# Nanobody mutations against a RelE/ParE family toxin

The target was a type II toxin-antitoxin system RelE/ParE family toxin from Candidatus Aeolococcaceae.

Target sequence: MRLLWSERALVDLGRAAEWSISQAEAVVNAMTWMAETGFSLGRHVAGAEDLYWPAPPLGVFYRVESETMHVLRVIDVRRRREPW

Starting nanobody, numbered sequentially along the chain: QVQLQESGGGLVQAGGSLRLSCAASGGYFLILFMAWFRQAPGKAREFAAGITRQSGRTDYEDSVKGRFTISRDNAKNTMYLQMNSLKPEDTAVYYCAASLEFSLEERRRVDFYDYWGKGTQVTVSS

In silico complex, binder last:
Amino acid sequence: MRLLWSERALVDLGRAAEWSISQAEAVVNAMTWMAETGFSLGRHVAGAEDLYWPAPPLGVFYRVESETMHVLRVIDVRRRREPW
Amino acid sequence: QVQLQESGGGLVQAGGSLRLSCAASGGYFLILFMAWFRQAPGKAREFAAGITRQSGRTDYEDSVKGRFTISRDNAKNTMYLQMNSLKPEDTAVYYCAASLEFSLEERRRVDFYDYWGKGTQVTVSS
Repeated sequence: MRLLWSERALVDLGRAAEWSISQAEAVVNAMTWMAETGFSLGRHVAGAEDLYWPAPPLGVFYRVESETMHVLRVIDVRRRREPW
Repeated sequence: QVQLQESGGGLVQAGGSLRLSCAASGGYFLILFMAWFRQAPGKAREFAAGITRQSGRTDYEDSVKGRFTISRDNAKNTMYLQMNSLKPEDTAVYYCAASLEFSLEERRRVDFYDYWGKGTQVTVSS
């Protein structure tokens, strides 16, 4: 499965890395593992095509279309009231 | 911004060995694929070897299999290419390349890689 990062997701990862490079790496490792194996482990966001993978204190929003994972956002759930 | 710098090129006799290094800065943890491409005089830039971040899965062009070994040291933000049993036809400029994307189908394509080093010359004399 192919893995793509949106421009916003790359910015999100950069911001996370300022606080913790290891937590940003854990997100990258988890998403890459899913792409390499073809197993999407995220849960559907209610009423949407988006998938959510918890990687506390971060959360990952992504979509899977035509064998491609598109990472949309990487959110620090401690800093936001809403995960999206 | 990802920046790549190669080192370790040079002149070597046929049958000899060289080890190339590619140091990455500015977001090494985002790099999902790293590869070595090479360009012989008058030829297109061609894939030689590649490695994934997560599993360390390697991929080799047929003419280098068994002679070249690609490796990756995430603690040092560096990729290596150990080149053994070198032949005159291995003479080329070797380029380090990186992608923030993951794709097994696209992994050998030049346009899959967005970040490139300036290249290092490898010359193998007969």

All structures and binding effects were computed, and none was tested by experiment.

## F29G and F102S

In the starting design, the first incumbent, CDR1 Phe29 lay against target Ala17, Ile21, Ala24, Glu25 and Val28. CDR3 Phe102 touched target Leu3, Thr32, Ala35 and Glu36, and shared a backbone hydrogen bond with Leu3. In the model, F29G with F102S strongly disfavored complex formation. No reliable pose emerged, plausibly because two large hydrophobic anchors vanished together.

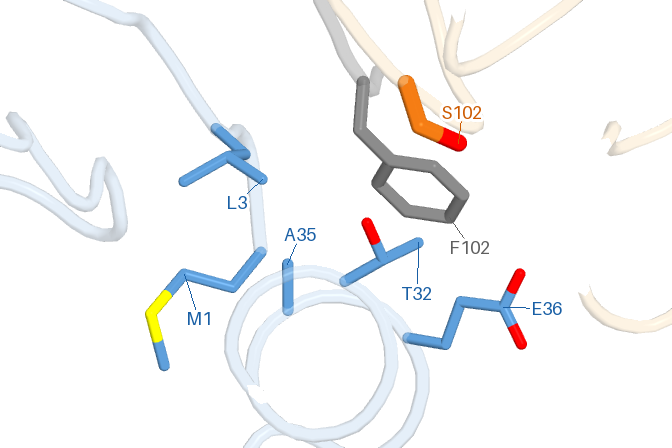
F102S on the incumbent's pose near target Leu3, Thr32, Ala35 and Glu36, with the old side chain gray, the new orange and target residues blue. Only one of the repeated predictions is pictured each time, with dashes for its possible hydrogen bonds; the description keeps to bonds found in a majority of the models.

## R53T and F102R

CDR2 Arg53 formed a salt bridge with target Glu25 and a hydrogen bond to target Asn29, while Phe102 bridged the target's strand and helix. Pairing R53T with F102R badly hurt predicted binding. The pose became uncertain. Threonine could not replace the charge, and arginine probably suited the partly nonpolar phenylalanine site poorly.

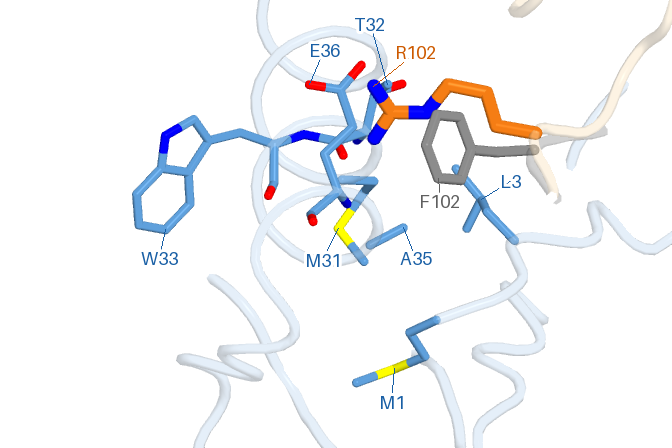
F102R on the incumbent's pose near target Leu3, Thr32, Ala35 and Glu36.

## Q54T

CDR2 Gln54 rested on the target helix at Asn29, Thr32 and Trp33. With Q54T, predicted affinity rose, and this candidate became the incumbent. Threonine kept the Asn29 and Thr32 contacts but lost Trp33, so the contacts did not explain the gain.

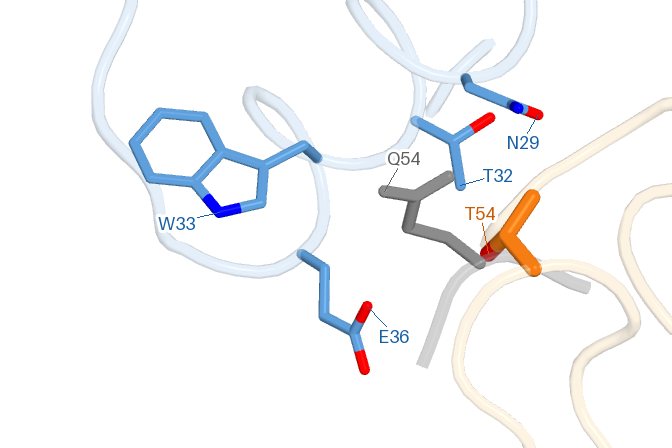
Q54T beside target Asn29, Thr32 and Trp33.

## E101D and S103D

In CDR3, Glu101 formed a salt bridge with target Arg2 and touched target Leu4, and Ser103 also touched Arg2. The candidate with E101D and S103D was predicted to bind far worse than the incumbent. Asp101 kept only the Leu4 contact, while Asp103 took over the salt bridge. Pairing with Arg2 was apparently not enough.

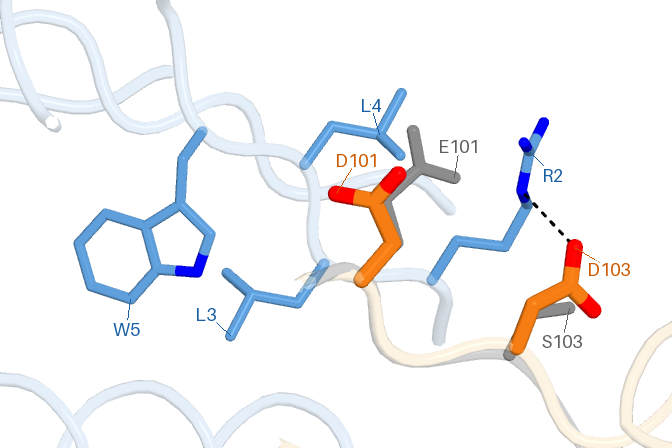
E101D and S103D beside target Arg2, Leu3, Leu4 and Trp5.

## L100F

CDR3 Leu100 made a backbone hydrogen bond to target Trp5 and packed against target Leu10. The binder bearing L100F was expected to hold the target far less well. The hydrogen bond survived but the Leu10 contact did not, suggesting that a rigid ring fitted poorly where leucine had sat.

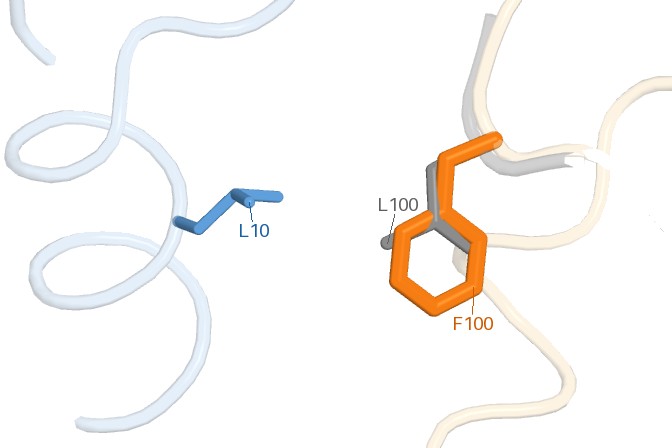
L100F beside target Leu10.

## F29A and S55L

Phe29 covered target Ala17, Ala24, Glu25 and Val28, and CDR2 Ser55 hydrogen-bonded to target Glu36. Relative to the incumbent, F29A with S55L seemed to disfavor the modeled complex heavily. No dependable pose was found. Losing either the aromatic surface or the hydroxyl could have been responsible.

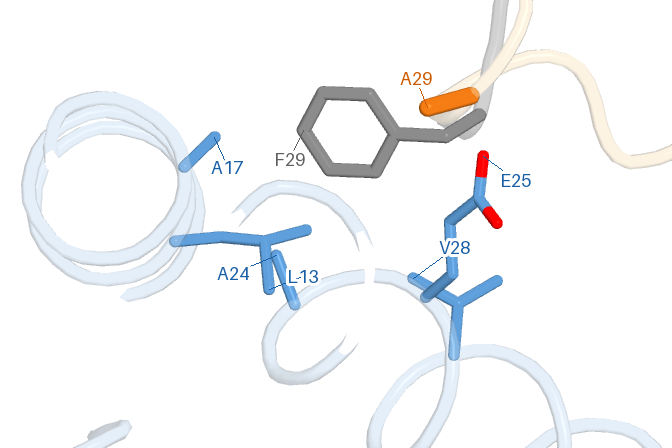
F29A near target Ala17, Ala24, Glu25 and Val28.

## R53M and E101D

The binder's Arg53 and Glu101 formed salt bridges with target Glu25 and Arg2, respectively. The combination of R53M and E101D severely impaired predicted binding. The binder could not be placed with confidence. Methionine lacked arginine's charge and hydrogen-bond donors, but Asp101 had already appeared in a poor candidate, so the cause remained ambiguous.

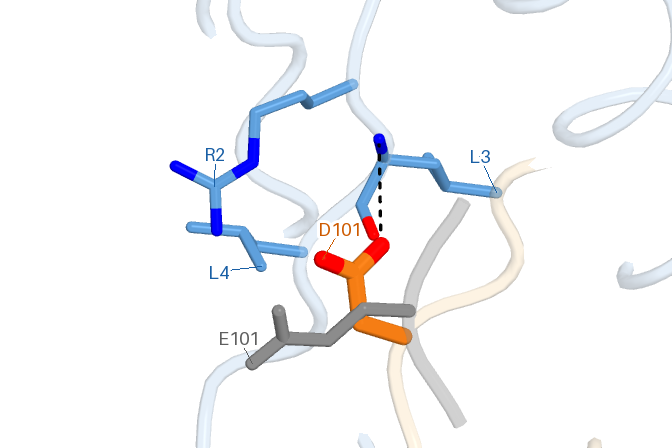
E101D near target Arg2, Leu3 and Leu4.

## T52I and E101R

CDR2 Thr52 had no stable target contact, whereas Glu101 engaged target Arg2 and Leu4. With T52I and E101R, computed affinity rose, and both mutations entered the incumbent. Ile52 grazed target Glu36, and Arg101 lay against Leu4, presumably through its aliphatic stem. The salt bridge from position 101 thus appeared dispensable, although neither mutation could be credited alone.

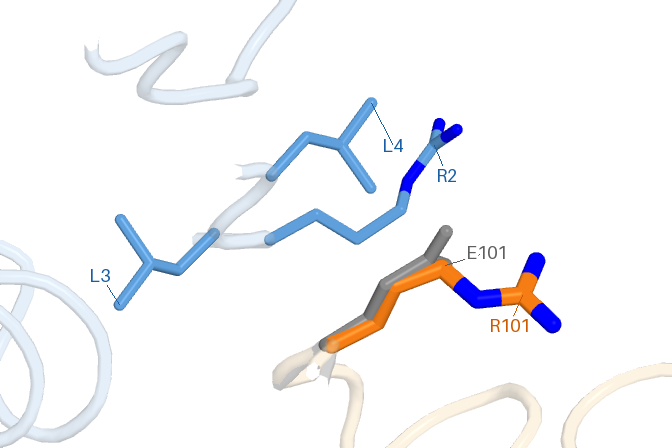
E101R beside target Arg2, Leu3 and Leu4.

## L32Q and I52L

CDR1 Leu32 packed against target Leu3, and Ile52 lightly touched target Glu36. The model indicated that L32Q with I52L probably bound worse than the incumbent. Gln32 left Leu3 to hydrogen-bond with target Thr32, Leu52 brushed Thr32 and Glu36, and binder Arg53 and Thr54 gained contacts with target Asn29. These additions may not have repaid the loss of leucine-to-leucine packing.

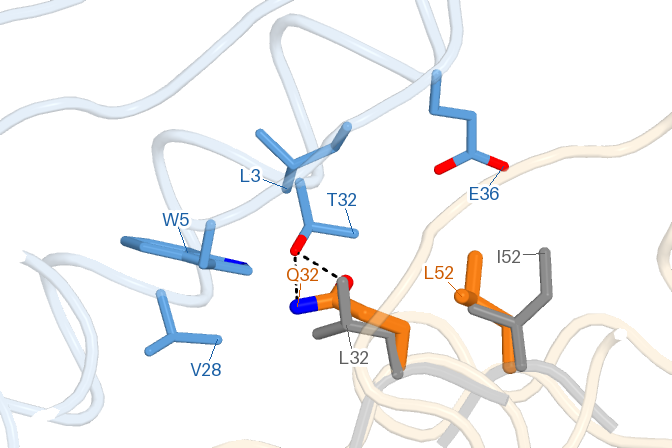
L32Q and I52L near target Leu3, Thr32 and Glu36.

## R57S

CDR2 Arg57 formed a salt bridge with target Glu36. The binder bearing R57S was predicted to hold the target less well than the incumbent. Ser57 made no lasting contact, and although binder Glu105 gained a salt bridge with target Arg2, the lost charge pair probably mattered more in this background.

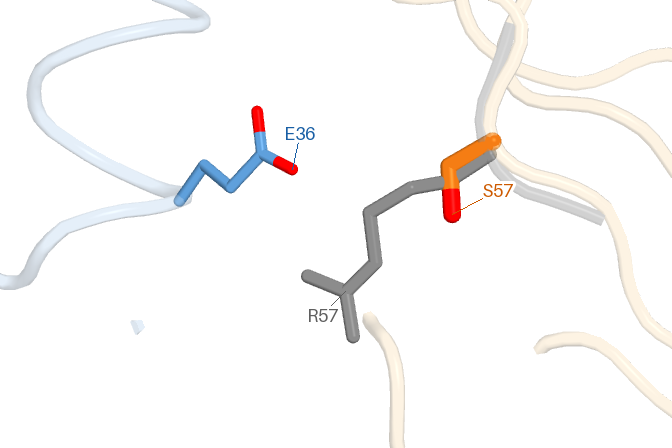
R57S near target Glu36.

## I52N and S103W

The binder's Ile52 skimmed target Glu36, and its Ser103 lay against target Arg2. Together, I52N and S103W strongly disfavored complex formation in the model. No trustworthy pose remained to show whether the polar asparagine or the bulky tryptophan was at fault.

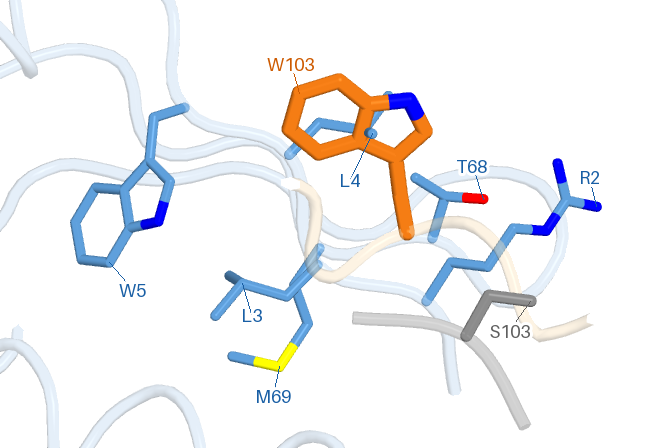
S103W on the incumbent's pose near target Arg2, Leu3 and Leu4.

## T54Q and R57S

The binder's Thr54 now only grazed target Asn29 and Thr32, while Arg57 paired with target Glu36. Combining T54Q with R57S helped predicted binding, and this candidate became the incumbent. Gln54 settled against Asn29 and Thr32, Ser57 brushed Glu36, and hydrogen bonds returned from binder Arg53 to Asn29 and from Ser55 to Glu36.

Because R57S alone had been unfavorable, restoring glutamine made the difference here. Threonine had been preferred earlier, so the better residue at position 54 apparently depended on the surrounding sequence.

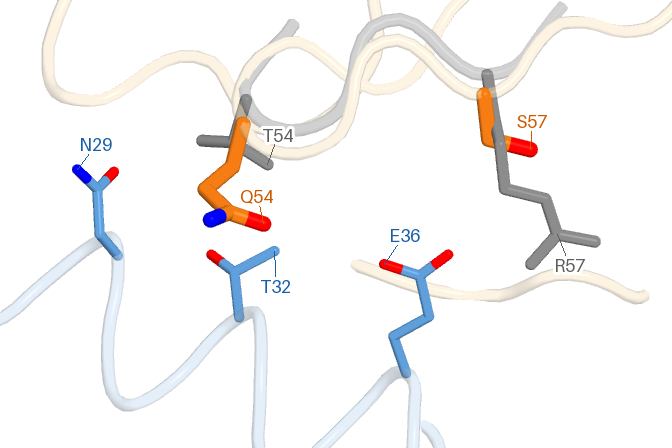
T54Q and R57S beside target Asn29, Thr32 and Glu36.

## R53A and R107Q

Arg53 bonded to target Glu25 and Asn29, whereas CDR3 Arg107 had no persistent target contact. With R53A and R107Q, predicted affinity fell steeply. The pose was unresolved, as with the earlier replacements of Arg53. Loss of its polar contacts was the likelier cause, though an indirect role for Arg107 remained possible.

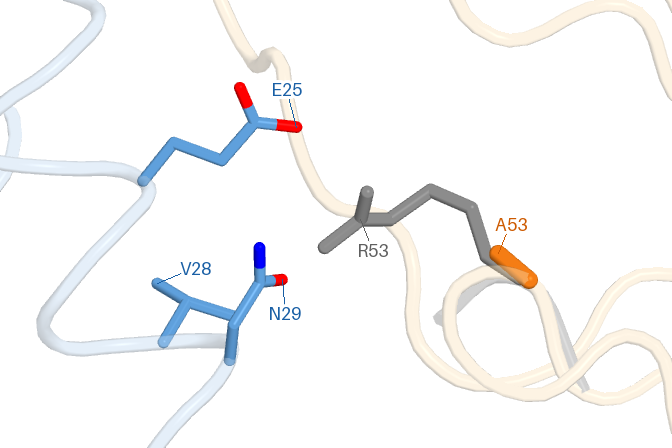
R53A on the incumbent's pose near target Glu25, Val28 and Asn29.

## L32Y and F102N

The binder's Leu32 and Phe102 both touched target Leu3, with Phe102 also reaching target Thr32, Ala35 and Glu36. The candidate with L32Y and F102N was computed to bind far worse. It had no convincing pose. Asparagine probably left the nonpolar patch poorly covered, and tyrosine may have crowded it.

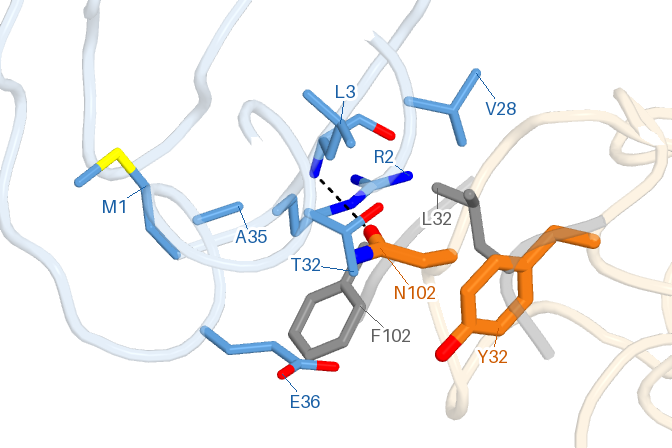
F102N and L32Y near target Leu3, Thr32, Ala35 and Glu36.

## S55G and L100I

Ser55 hydrogen-bonded to target Glu36, and the backbone of Leu100 to target Trp5. The binder bearing S55G and L100I was expected to grip the target much more weakly. Its placement was uncertain. Glycine removed a hydroxyl and added flexibility, while isoleucine branched closer to the backbone, and either change might have unsettled a loop.

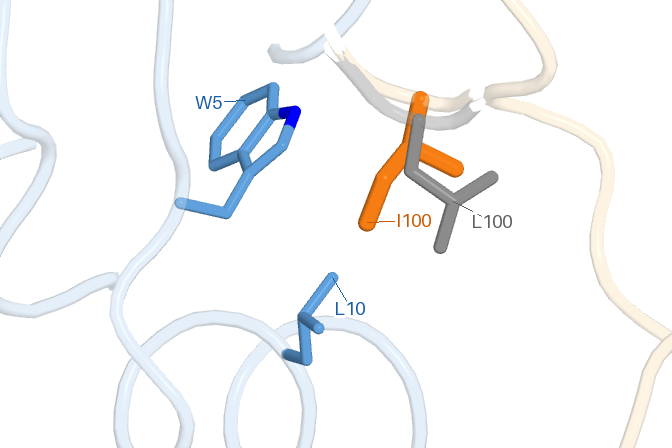
L100I on the incumbent's pose near target Trp5 and Leu10.

## M34L and S103W

CDR1 Met34 made no stable target contact, and Ser103 touched target Arg2. Relative to the incumbent, M34L with S103W seemed to favor the modeled complex, and both were retained. Leu34 also stayed off the target, Trp103 packed against Arg2, and binder Glu106 lost its salt bridge to that residue.

An indole can lie favorably against arginine, but leucine might equally have helped from within the nanobody. Tryptophan's acceptance here cast suspicion on I52N in the earlier pairing, although the background had changed.

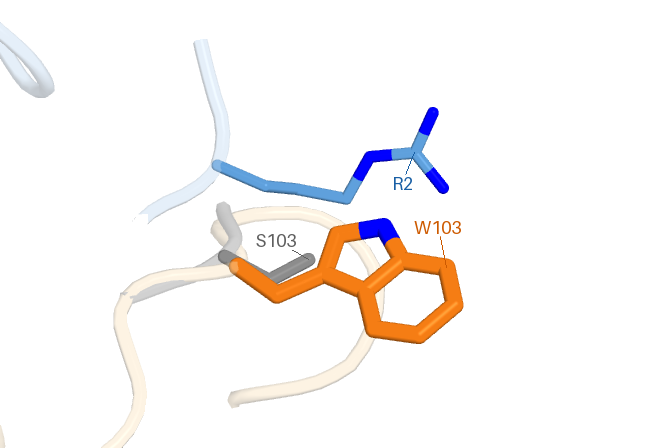
S103W beside target Arg2.

## L100I and F102Y

Leu100 bonded through its backbone to target Trp5, and Phe102 engaged target Leu3, Thr32, Ala35 and Glu36. The pair L100I and F102Y hurt predicted binding. Both residues kept these contacts, and Ile100 added target Leu10. However, binder Ile52 and Ser55 lost Glu36, and Gln54 lost Thr32. The added hydroxyl may have disturbed CDR2 at the helix, but its effect was not isolated.

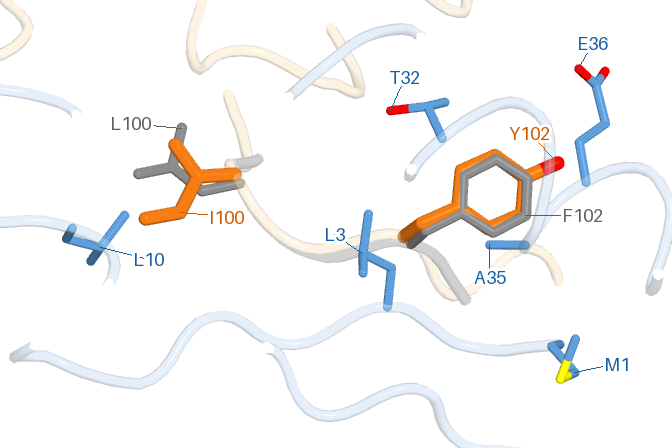
F102Y and L100I near target Leu3, Leu10, Thr32, Ala35 and Glu36.

## F29M and L100W

Phe29 rested on target Ala17, Ala24 and Glu25, and Leu100 retained its backbone bond to target Trp5. With F29M and L100W, computed affinity dropped sharply. No credible pose was obtained. Methionine lacked the flat ring, and tryptophan probably repeated the poor fit of phenylalanine at position 100.

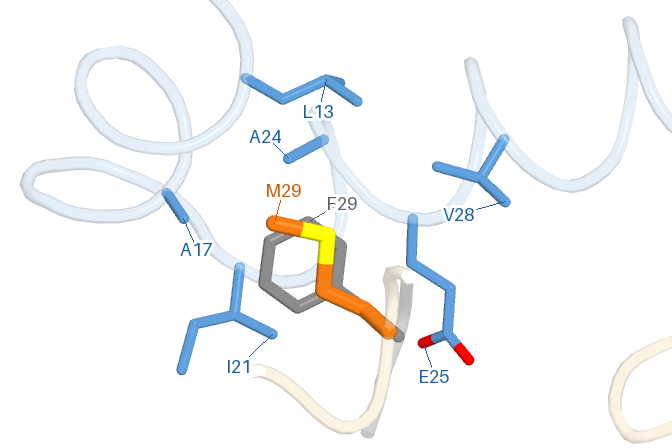
F29M near target Ala17, Ala24 and Glu25.

## What the predictions favored

The best design carried M34L, T52I, R57S, E101R and S103W, with position 54 back at glutamine. It had a confidently modeled interface and was predicted to bind far better than the start.

Its sequence was: QVQLQESGGGLVQAGGSLRLSCAASGGYFLILFLAWFRQAPGKAREFAAGIIRQSGSTDYEDSVKGRFTISRDNAKNTMYLQMNSLKPEDTAVYYCAASLRFWLEERRRVDFYDYWGKGTQVTVSS

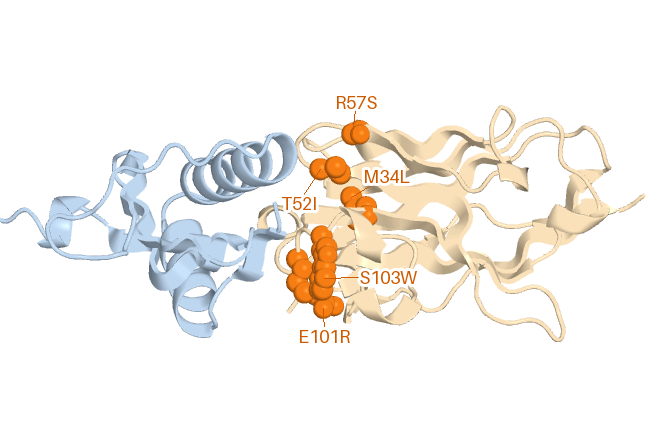
The final complex, with the target pale blue, the binder pale orange and side chains differing from the start as orange spheres.

Along the target strand, the predictions favored Leu100 and Phe102, whose backbones bonded to target Trp5 and Leu3, with the phenyl ring also reaching the helix. Arg101 and Trp103 packed against target Leu4 and Arg2, where salt bridges appeared optional. In CDR1, aromatic Phe29 covered target Ala17, Ala24 and Glu25, while aliphatic Leu30 and Leu32 met target Leu13 and Leu3.

On the polar helical face, the models favored positively charged Arg53 for target Glu25 and Asn29, and the Ser55 hydroxyl, alongside Ile52, for target Glu36. Gln54 suited target Asn29 and Thr32 when position 57 was serine.

The predictions argued against replacing the binder's Phe29, Leu32, Arg53, Ser55 or Phe102, and against aspartate at 101, although that evidence came from paired mutations. The most direct warning was against an aromatic ring at position 100.